Q: How can a small helical binder grip a site where exposed hydrophobic side chains lie among charges and loop backbone that needs hydrogen-bond partners? The target is a TlpA family protein disulfide reductase from Bacillales.

Target: MKRNSGFALIALAALLGWGWFTQEAAPEQETSQTVGTQRGNLAPDFSLMTAEGEAIRLSDLRGKKVIVNLWATWCPPCRAEIPDMQAFYEANKDNGVAILGVNLTATETSVENVAAFVKTYGMTFPVLLDVDKEVGSQFQAISIPTSYIIDSRGVIREKFIGPMDQEKMEKMISSLE

Starting minibinder: QNDEVLELRLKYFKPYLKRYYEENGSPNISDEEIDEWIEDFDEETKKKFKKRVKELQEELLAQ

Modelled complex:
């Protein structure tokens, strides 16, 4: 009593068809994201302290849209942008948006001046102190202000050199998912 | 102020001056605008910074 090869062929074809279905249904996950500072890169992770001693890590903000702003107190275009950035923050902070104001602290004459400046300018988003130049170097902060617009997965979607007004910030954030 | 802070601030000022030149057709930024970059410097360091800015302006014009 021989079972014919037709059942084996049908079973093989079903397995091949199942493999196509499982491949199609398999998650199209990005298996890895290149870390870097260009659009489409996963932003380099970092952890910095505020002047108040709170540690904040970029990767802890997954699920939020993040603006990483590289700035200094002595930088006139940085100062000019702050009122609009503060207004943008207040309008969006409860809608899944975070701002990390990364201060280039090695360029400052003192940390105490940074803390005083933050209070004087009414900045209520986190200001992080890059005392060792690590984040400024990683993010290739050649010009300031420079902002990185990072989506909820930590992927850089835009890099903007120069001061932004609130309308520009709103446009950049509204284009993200 | 120490020379490290001076050099770092010049590093960031140079691309600003280049963009200023591109936008205005001249690298001749006013002393008042330069002073805004260095309000926190002592007078000796301010003089050093302004001398270096003059050198940068001359370099840009020579290109």
């Amino acid at each position: 009593m021989k079972r014919n090869s037709g059942f084996a062929l049908i079973a093989l074809a079903a397995l091949l068809g199942w493999g196509w279905f499982t491949q199609e249904a398999a998650p199209e996950q990005e298996t890895s994201q290149t870390v870097g500072t260009q659009r489409g890169n996963l932003a380099p992770d970092f952890s910095l302290m505020t002047a108040e001693g709170e540690a904040i890590r970029l990767s802890d903000l997954r699920g939020k849209k993040v603006i990483v702003n590289l700035w200094a107190t002595w930088c006139p275009p940085c100062r000019a942008e702050i009122p609009d950035m503060q207004a943008f923050y207040e309008a969006n902070k409860d809608n899944g948006v975070a701002i990390l104001g990364v201060n280039l602290t090695a360029t400052e004459t003192s940390v105490e001046n940074v803390a005083a400046f933050v209070k004087t300018y009414g900045m209520t988003f986190p200001v992080l102190l890059d005392v060792d130049k690590e984040v400024g170097s990683q993010f290739q902060a050649i010009s300031i202000p420079t902002s990185y617009i990072i989506d909820s997965r930590g992927v850089i979607r835009e890099k903007f050199i120069g001061p932004m007004d609130q309308e520009k910030m709103e446009k950049m954030i509204s284009s993200l998912e | 102020q120490n020379d490290e802070v001076l050099e770092l601030r010049l590093k960031y000022f140079k691309p600003y001056l280049k963009r200023y030149y591109e936008e205005n057709g001249s690298p001749n930024i006013s002393d008042e605008e330069i002073d805004e970059w260095i309000e926190d410097f002592d007078e000796e360091t301010k003089k050093k910074f302004k001398k270096r800015v003059k050198e940068l302006q001359e370099e840009l014009l020579a290109q």

A: It has to cover nonpolar surface while compensating polar groups for the water they lose. All structures and outcomes here are computed, and none of these binders has been made or measured. The binder's first helix lies across target Trp74, Thr107 and Ile142, and its second meets Pro76 and Arg79. Residues mentioned with numbers above 63 are the target's; the rest are the binder's.

Q: What do Y12F and P15E do?

A: Tyr12 sits among Trp74, Leu104, Thr107 and Ala141 through Ile144, hydrogen-bonding to the Ala141 backbone; Pro15 grazes Ile142 and Ser143. The variant is predicted to bind better and becomes the current lead. Phe12 gives up that bond and Ser143, while Glu15 rests against Ile142, which may outweigh the loss.

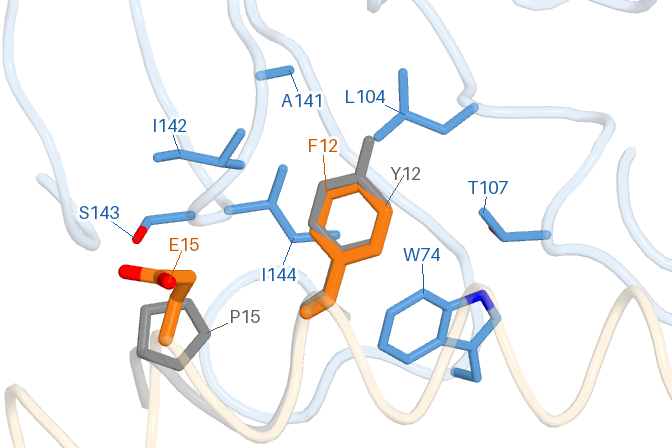
Y12F and P15E near Trp74 and Ile142, with old side chains gray, new ones orange and target residues blue. Here and below, any dashes link polar atoms that lie close in one sampled model; some don't hold up in repeat predictions, and the text doesn't count them.

Q: What about V5Y, F12L and R19V?

A: Phe12 fills that hydrophobic patch, Val5 skims Ala106 through Thr109, and Arg19 brushes Ser143 and Ile161. The calculation disfavors this variant. Tyr5 meets Thr107 and Thr109, but Val19 loses touch and Leu12 retains only Trp74 and Ile142. Leucine's failure to reach Ile144 may contribute.

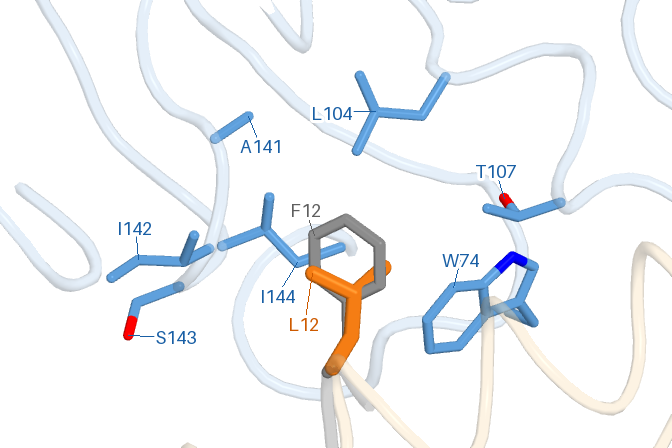
F12L beside target Trp74, Ile142 and Ile144.

Q: And L8Y with R9A?

A: Leu8 lies against Ala106 and Thr107, while Arg9 leans on Trp74 and hydrogen-bonds to the Thr107 backbone. The predicted loss is large. No reliable bound arrangement emerges, plausibly because alanine can do neither of arginine's jobs, though the bulkier Tyr8 could also interfere.

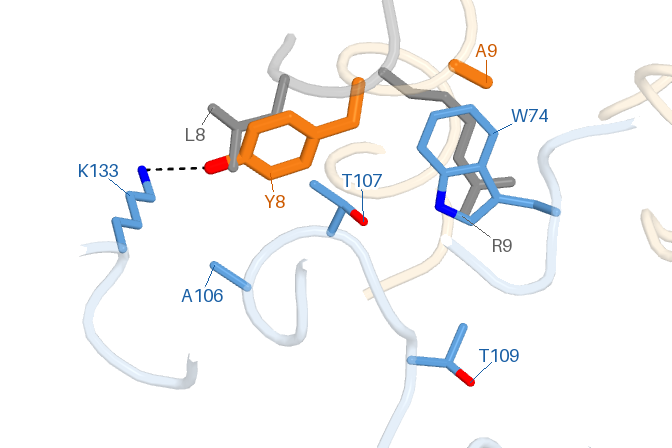
L8Y and R9A near target Trp74, Ala106 and Thr107.

Q: How do Y21K, E22A and I29M fare?

A: None of the old residues steadily touches the target. The result is a predicted gain, and all three swaps enter the current lead. The replacements also stay off the interface. Elsewhere Tyr16 and Trp37 pick up Pro77, and Asp40 loses its hydrogen bond to Thr109, so any explanation is indirect.

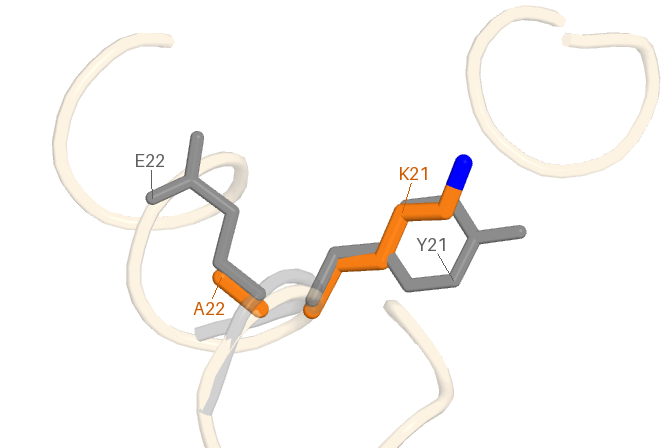
Y21K and E22A, with no target residue close enough to show.

Q: What happens with R9P, K11M and R19K?

A: Arg9 holds Trp74 and Thr107, Lys11 grazes Ile142, and Arg19 now hydrogen-bonds to Ser143 and lies on Ile161. This variant is predicted to bind far worse. Its placement is uncertain; proline probably both removes arginine's contacts and distorts the first helix.

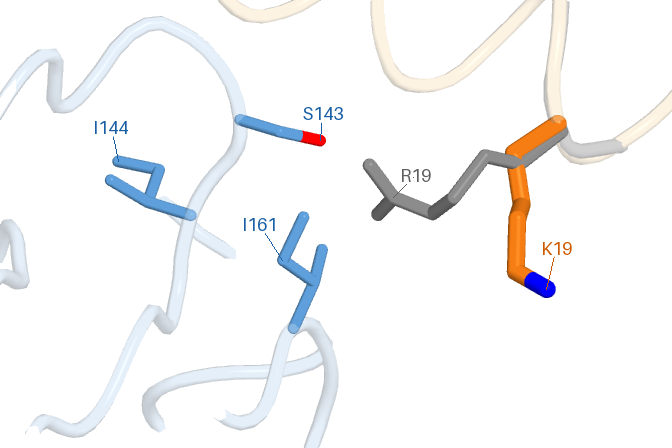
R19K, overlaid on the current lead's pose, near target Ser143 and Ile161.

Q: Suppose the swaps are V5S and R19M?

A: Val5 skims Ala106 through Glu108, and Arg19 engages Ser143 and Ile161. That brings a predicted loss. Ser5 remains peripheral, and Phe41 leaves Thr109. Met19 keeps Ile161 but lacks the Ser143 hydrogen bond, perhaps part of the cost.

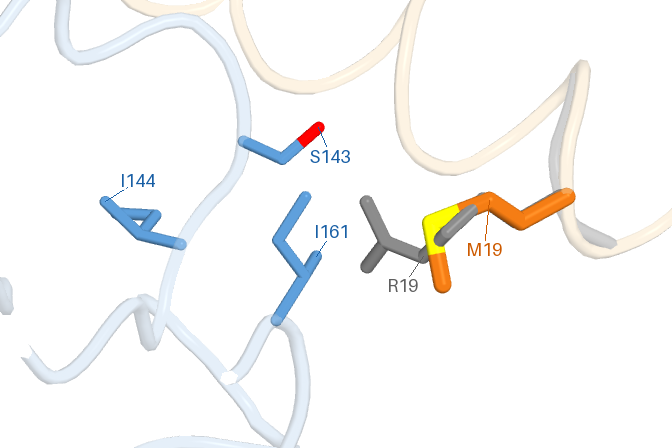
R19M beside target Ser143, Ile144 and Ile161.

Q: What of Y16P with D40H?

A: Tyr16 rests on Pro77, and Asp40 lightly touches Trp74 and Thr109. The pair is strongly disfavored by the calculation. Neither replacement keeps steady contact, and Leu8, Arg19 and Phe41 lose packing, although Glu39 gains a salt bridge to Arg79. Proline, lacking a backbone NH, likely disturbs the first helix.

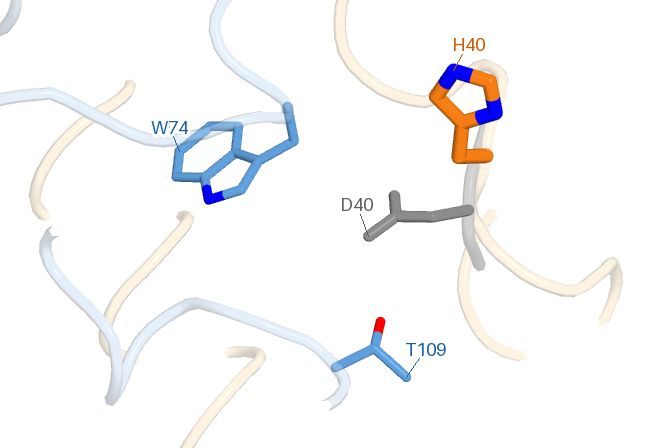
D40H near target Trp74 and Thr109.

Q: And F12Y together with R19Q?

A: Phe12 occupies the patch around Trp74 and Ile142, while Arg19 reaches Ser143 and Ile161. Predicted binding is about the same, so the current lead stays. Tyr12 restores the hydrogen bond to the Ala141 backbone, and Gln19 disengages. The effects may cancel, or both may be small.

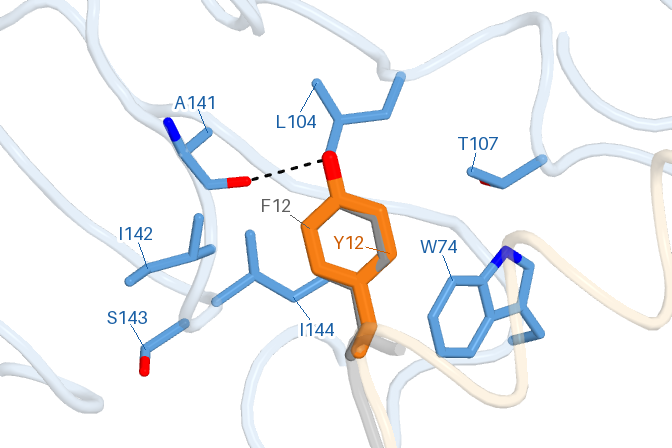
F12Y among target Trp74, Ala141 and Ile142.

Q: How about R9H and E15I?

A: Arg9 spans Trp74 and the Thr107 backbone; Glu15 contacts Ile142 and Ser143. A large predicted loss follows. Ile15 keeps only Ile142, and His9 keeps Trp74 without the hydrogen bond. Histidine may be too short to hold that loop, where Leu8, Phe12 and Phe41 also lose contacts.

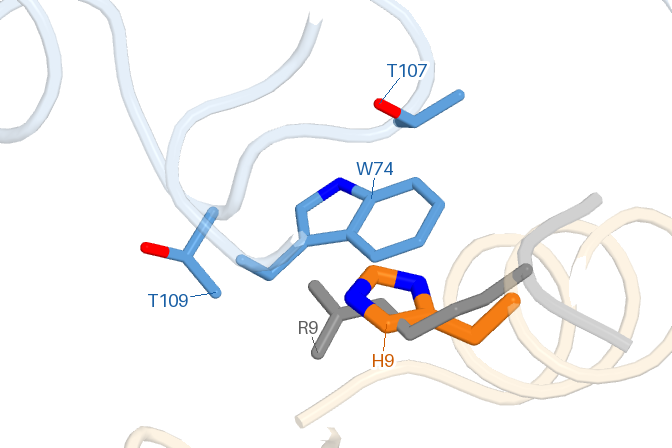
R9H beside target Trp74, Thr107 and Thr109.

Q: What comes of Q1M, R9A and Y16Q?

A: Gln1 brushes Thr109, Arg9 engages Trp74 and Thr107, and Tyr16 covers Pro77. The variant is predicted to bind much worse and finds no dependable position. Arg9 removal is again the likely cause, though it is not isolated.

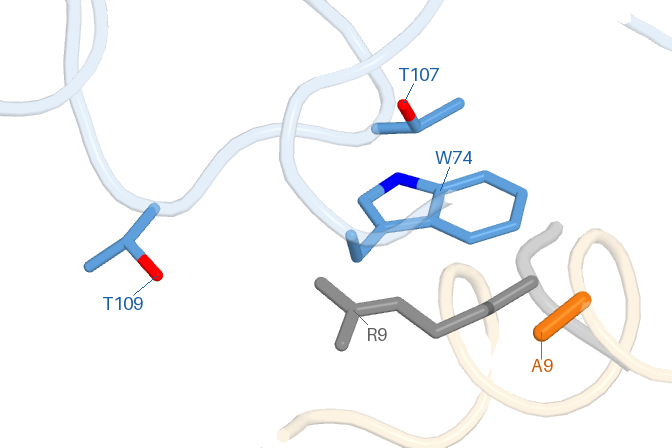
R9A near target Trp74, Thr107 and Thr109.

Q: What do F12M and K51R do?

A: Phe12 touches Trp74, Leu104, Thr107, Ala141, Ile142 and Ile144; Lys51, in the third helix, has no steady contact. The calculation favors this variant, making it the current lead. Met12 keeps Trp74, Ile142 and, unlike leucine, Ile144. Val5 gains Thr107 and Trp37 gains Cys75, while Tyr16 leaves Pro77. Flexible methionine may let the helices settle differently, though Arg51, still off the interface, could contribute.

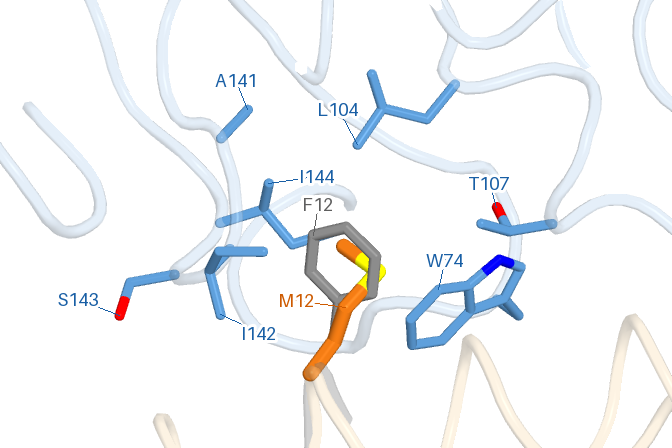
F12M among target Trp74, Leu104, Ile142 and Ile144.

Q: And N2S with K11A?

A: Asn2 makes no lasting contact, while Lys11 now lies against Ile142. The prediction is essentially unchanged, and neither swap is kept. Ser2 stays free and Ala11 only grazes Ile142, suggesting that lysine's packing is dispensable.

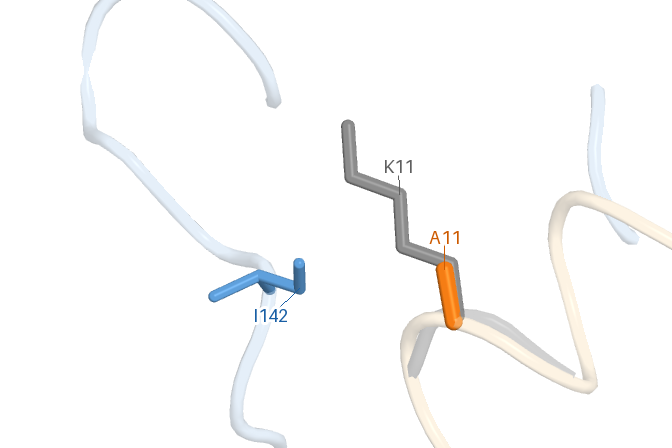
K11A beside target Ile142.

Q: How do E36K and F41I compare?

A: Glu36 touches Pro76 and hydrogen-bonds through its own backbone to Arg79; Phe41 rests on Thr109. The calculation gives roughly a tie, leaving the current lead in place. Ile41 scarcely reaches Thr109, but Lys36 retains both contacts. Charge reversal is probably tolerated because the hydrogen bond uses the main chain.

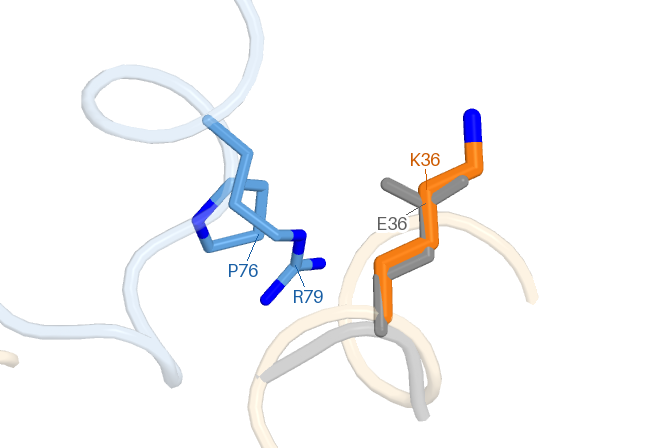
E36K near target Pro76 and Arg79.

Q: What about L8K, M12Y and W37F?

A: Leu8 contacts Ala106, Thr107 and Lys133, Met12 sits in the hydrophobic patch, and Trp37 covers Trp74 through Pro77. This combination is predicted to bind worse. Tyr12 bonds to the Ala141 backbone, but Lys8 keeps only Ala106, Phe37 misses Cys75 and Pro77, and Glu4 loses its salt bridge to Lys133. That broken pair and the smaller ring are plausible costs.

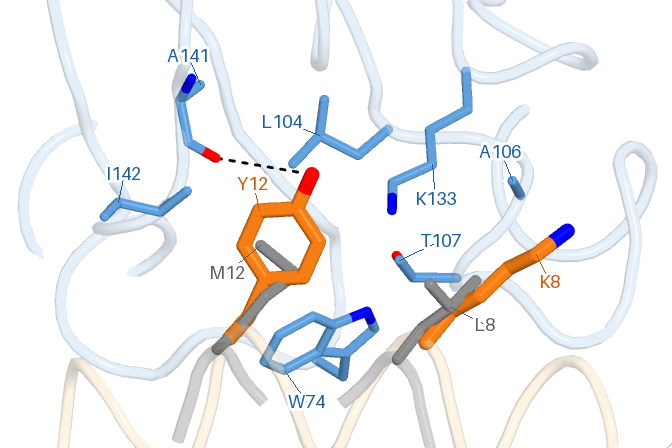
M12Y and L8K near target Trp74, Ala106, Lys133 and Ala141.

Q: Where do K11I and D40Q come out?

A: Lys11 touches Ile142, and Asp40 sits near the similarly negative Glu108. They come out about level in the calculation and are not carried forward. Gln40 removes that charge pairing, hydrogen-bonds to Thr73 and meets Trp74, while Ile11 only skims Ile142. Packing lost at Val5, Leu8 and Trp37 may offset any benefit.

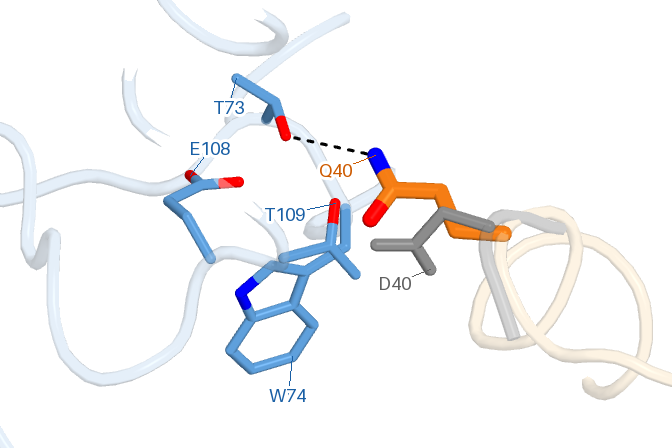
D40Q among target Thr73, Trp74, Glu108 and Thr109.

Q: And L8K, E36D and E39N?

A: Leu8 lies among Ala106, Thr107 and Lys133, Glu36 meets Pro76 and Arg79, and Glu39 has no steady partner. The calculation heavily disfavors them. Asp36 preserves its contacts and Asn39 stays free. Lys8 bonds to the Ala106 backbone but puts positive charge beside Lys133, whose salt bridge with Glu4 disappears, so repulsion is the likeliest explanation.

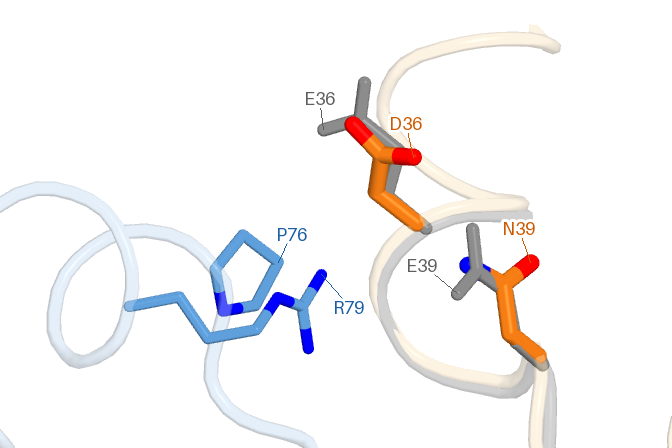
E36D and E39N with target Pro76 and Arg79.

Q: What happens with R9Y and K11R?

A: Arg9 links Trp74 and Thr107, and Lys11 leans on Ile142. Predicted binding is far worse, with no trustworthy placement. An aromatic ring apparently cannot replace arginine's flexible reach and hydrogen bonding, although Arg11 may play a part.

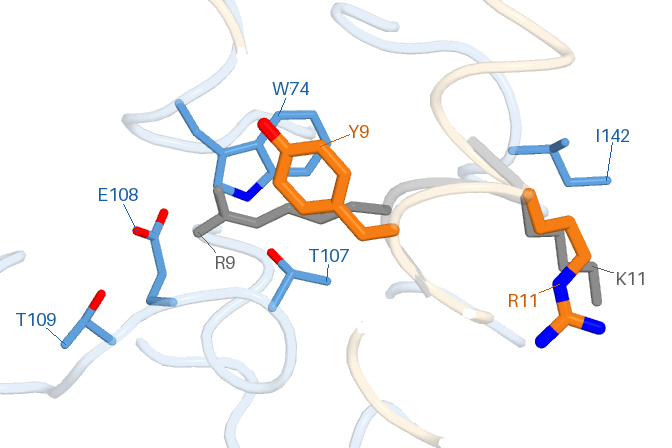
R9Y and K11R near target Trp74, Thr107 and Ile142.

Q: Which design is best overall?

A: The one carrying Y12M, P15E, Y21K, E22A, I29M and K51R. It is predicted to bind far better than the start, with a confidently modelled interface.

Final sequence: QNDEVLELRLKMFKEYLKRYKAENGSPNMSDEEIDEWIEDFDEETKKKFKRRVKELQEELLAQ

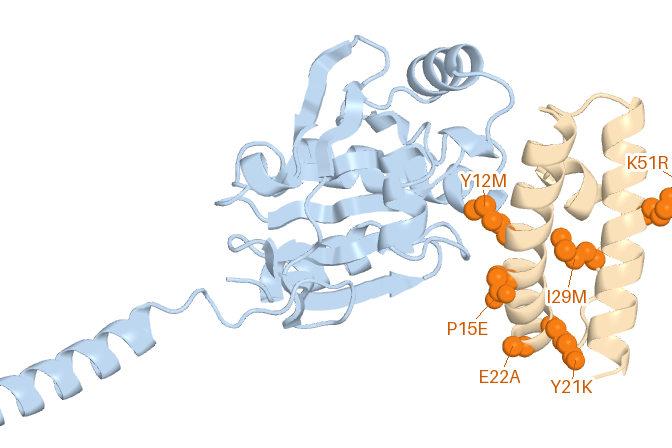
The final complex, with the target pale blue, the binder pale orange and side chains that differ from the start as orange spheres.

Q: So what does this target want from a binder?

A: The predictions most consistently favor Arg9 against Trp74 and the Thr107 backbone; every variant replacing it fares far worse, though always with other swaps. They favor nonpolar Leu8 beside the salt bridge from Glu4 to Lys133, and a hydrophobic residue at 12 that reaches Trp74, Ile142 and Ile144, with methionine in the best design. That design also has Glu15 on Ile142, Arg19 on Ile161 and the broad Trp37 ring across Trp74 through Pro77. Positions 11, 36, 40 and 41 appear more tolerant. The calculations argue against proline within the first helix, lysine at 8 and, less certainly, leucine at 12.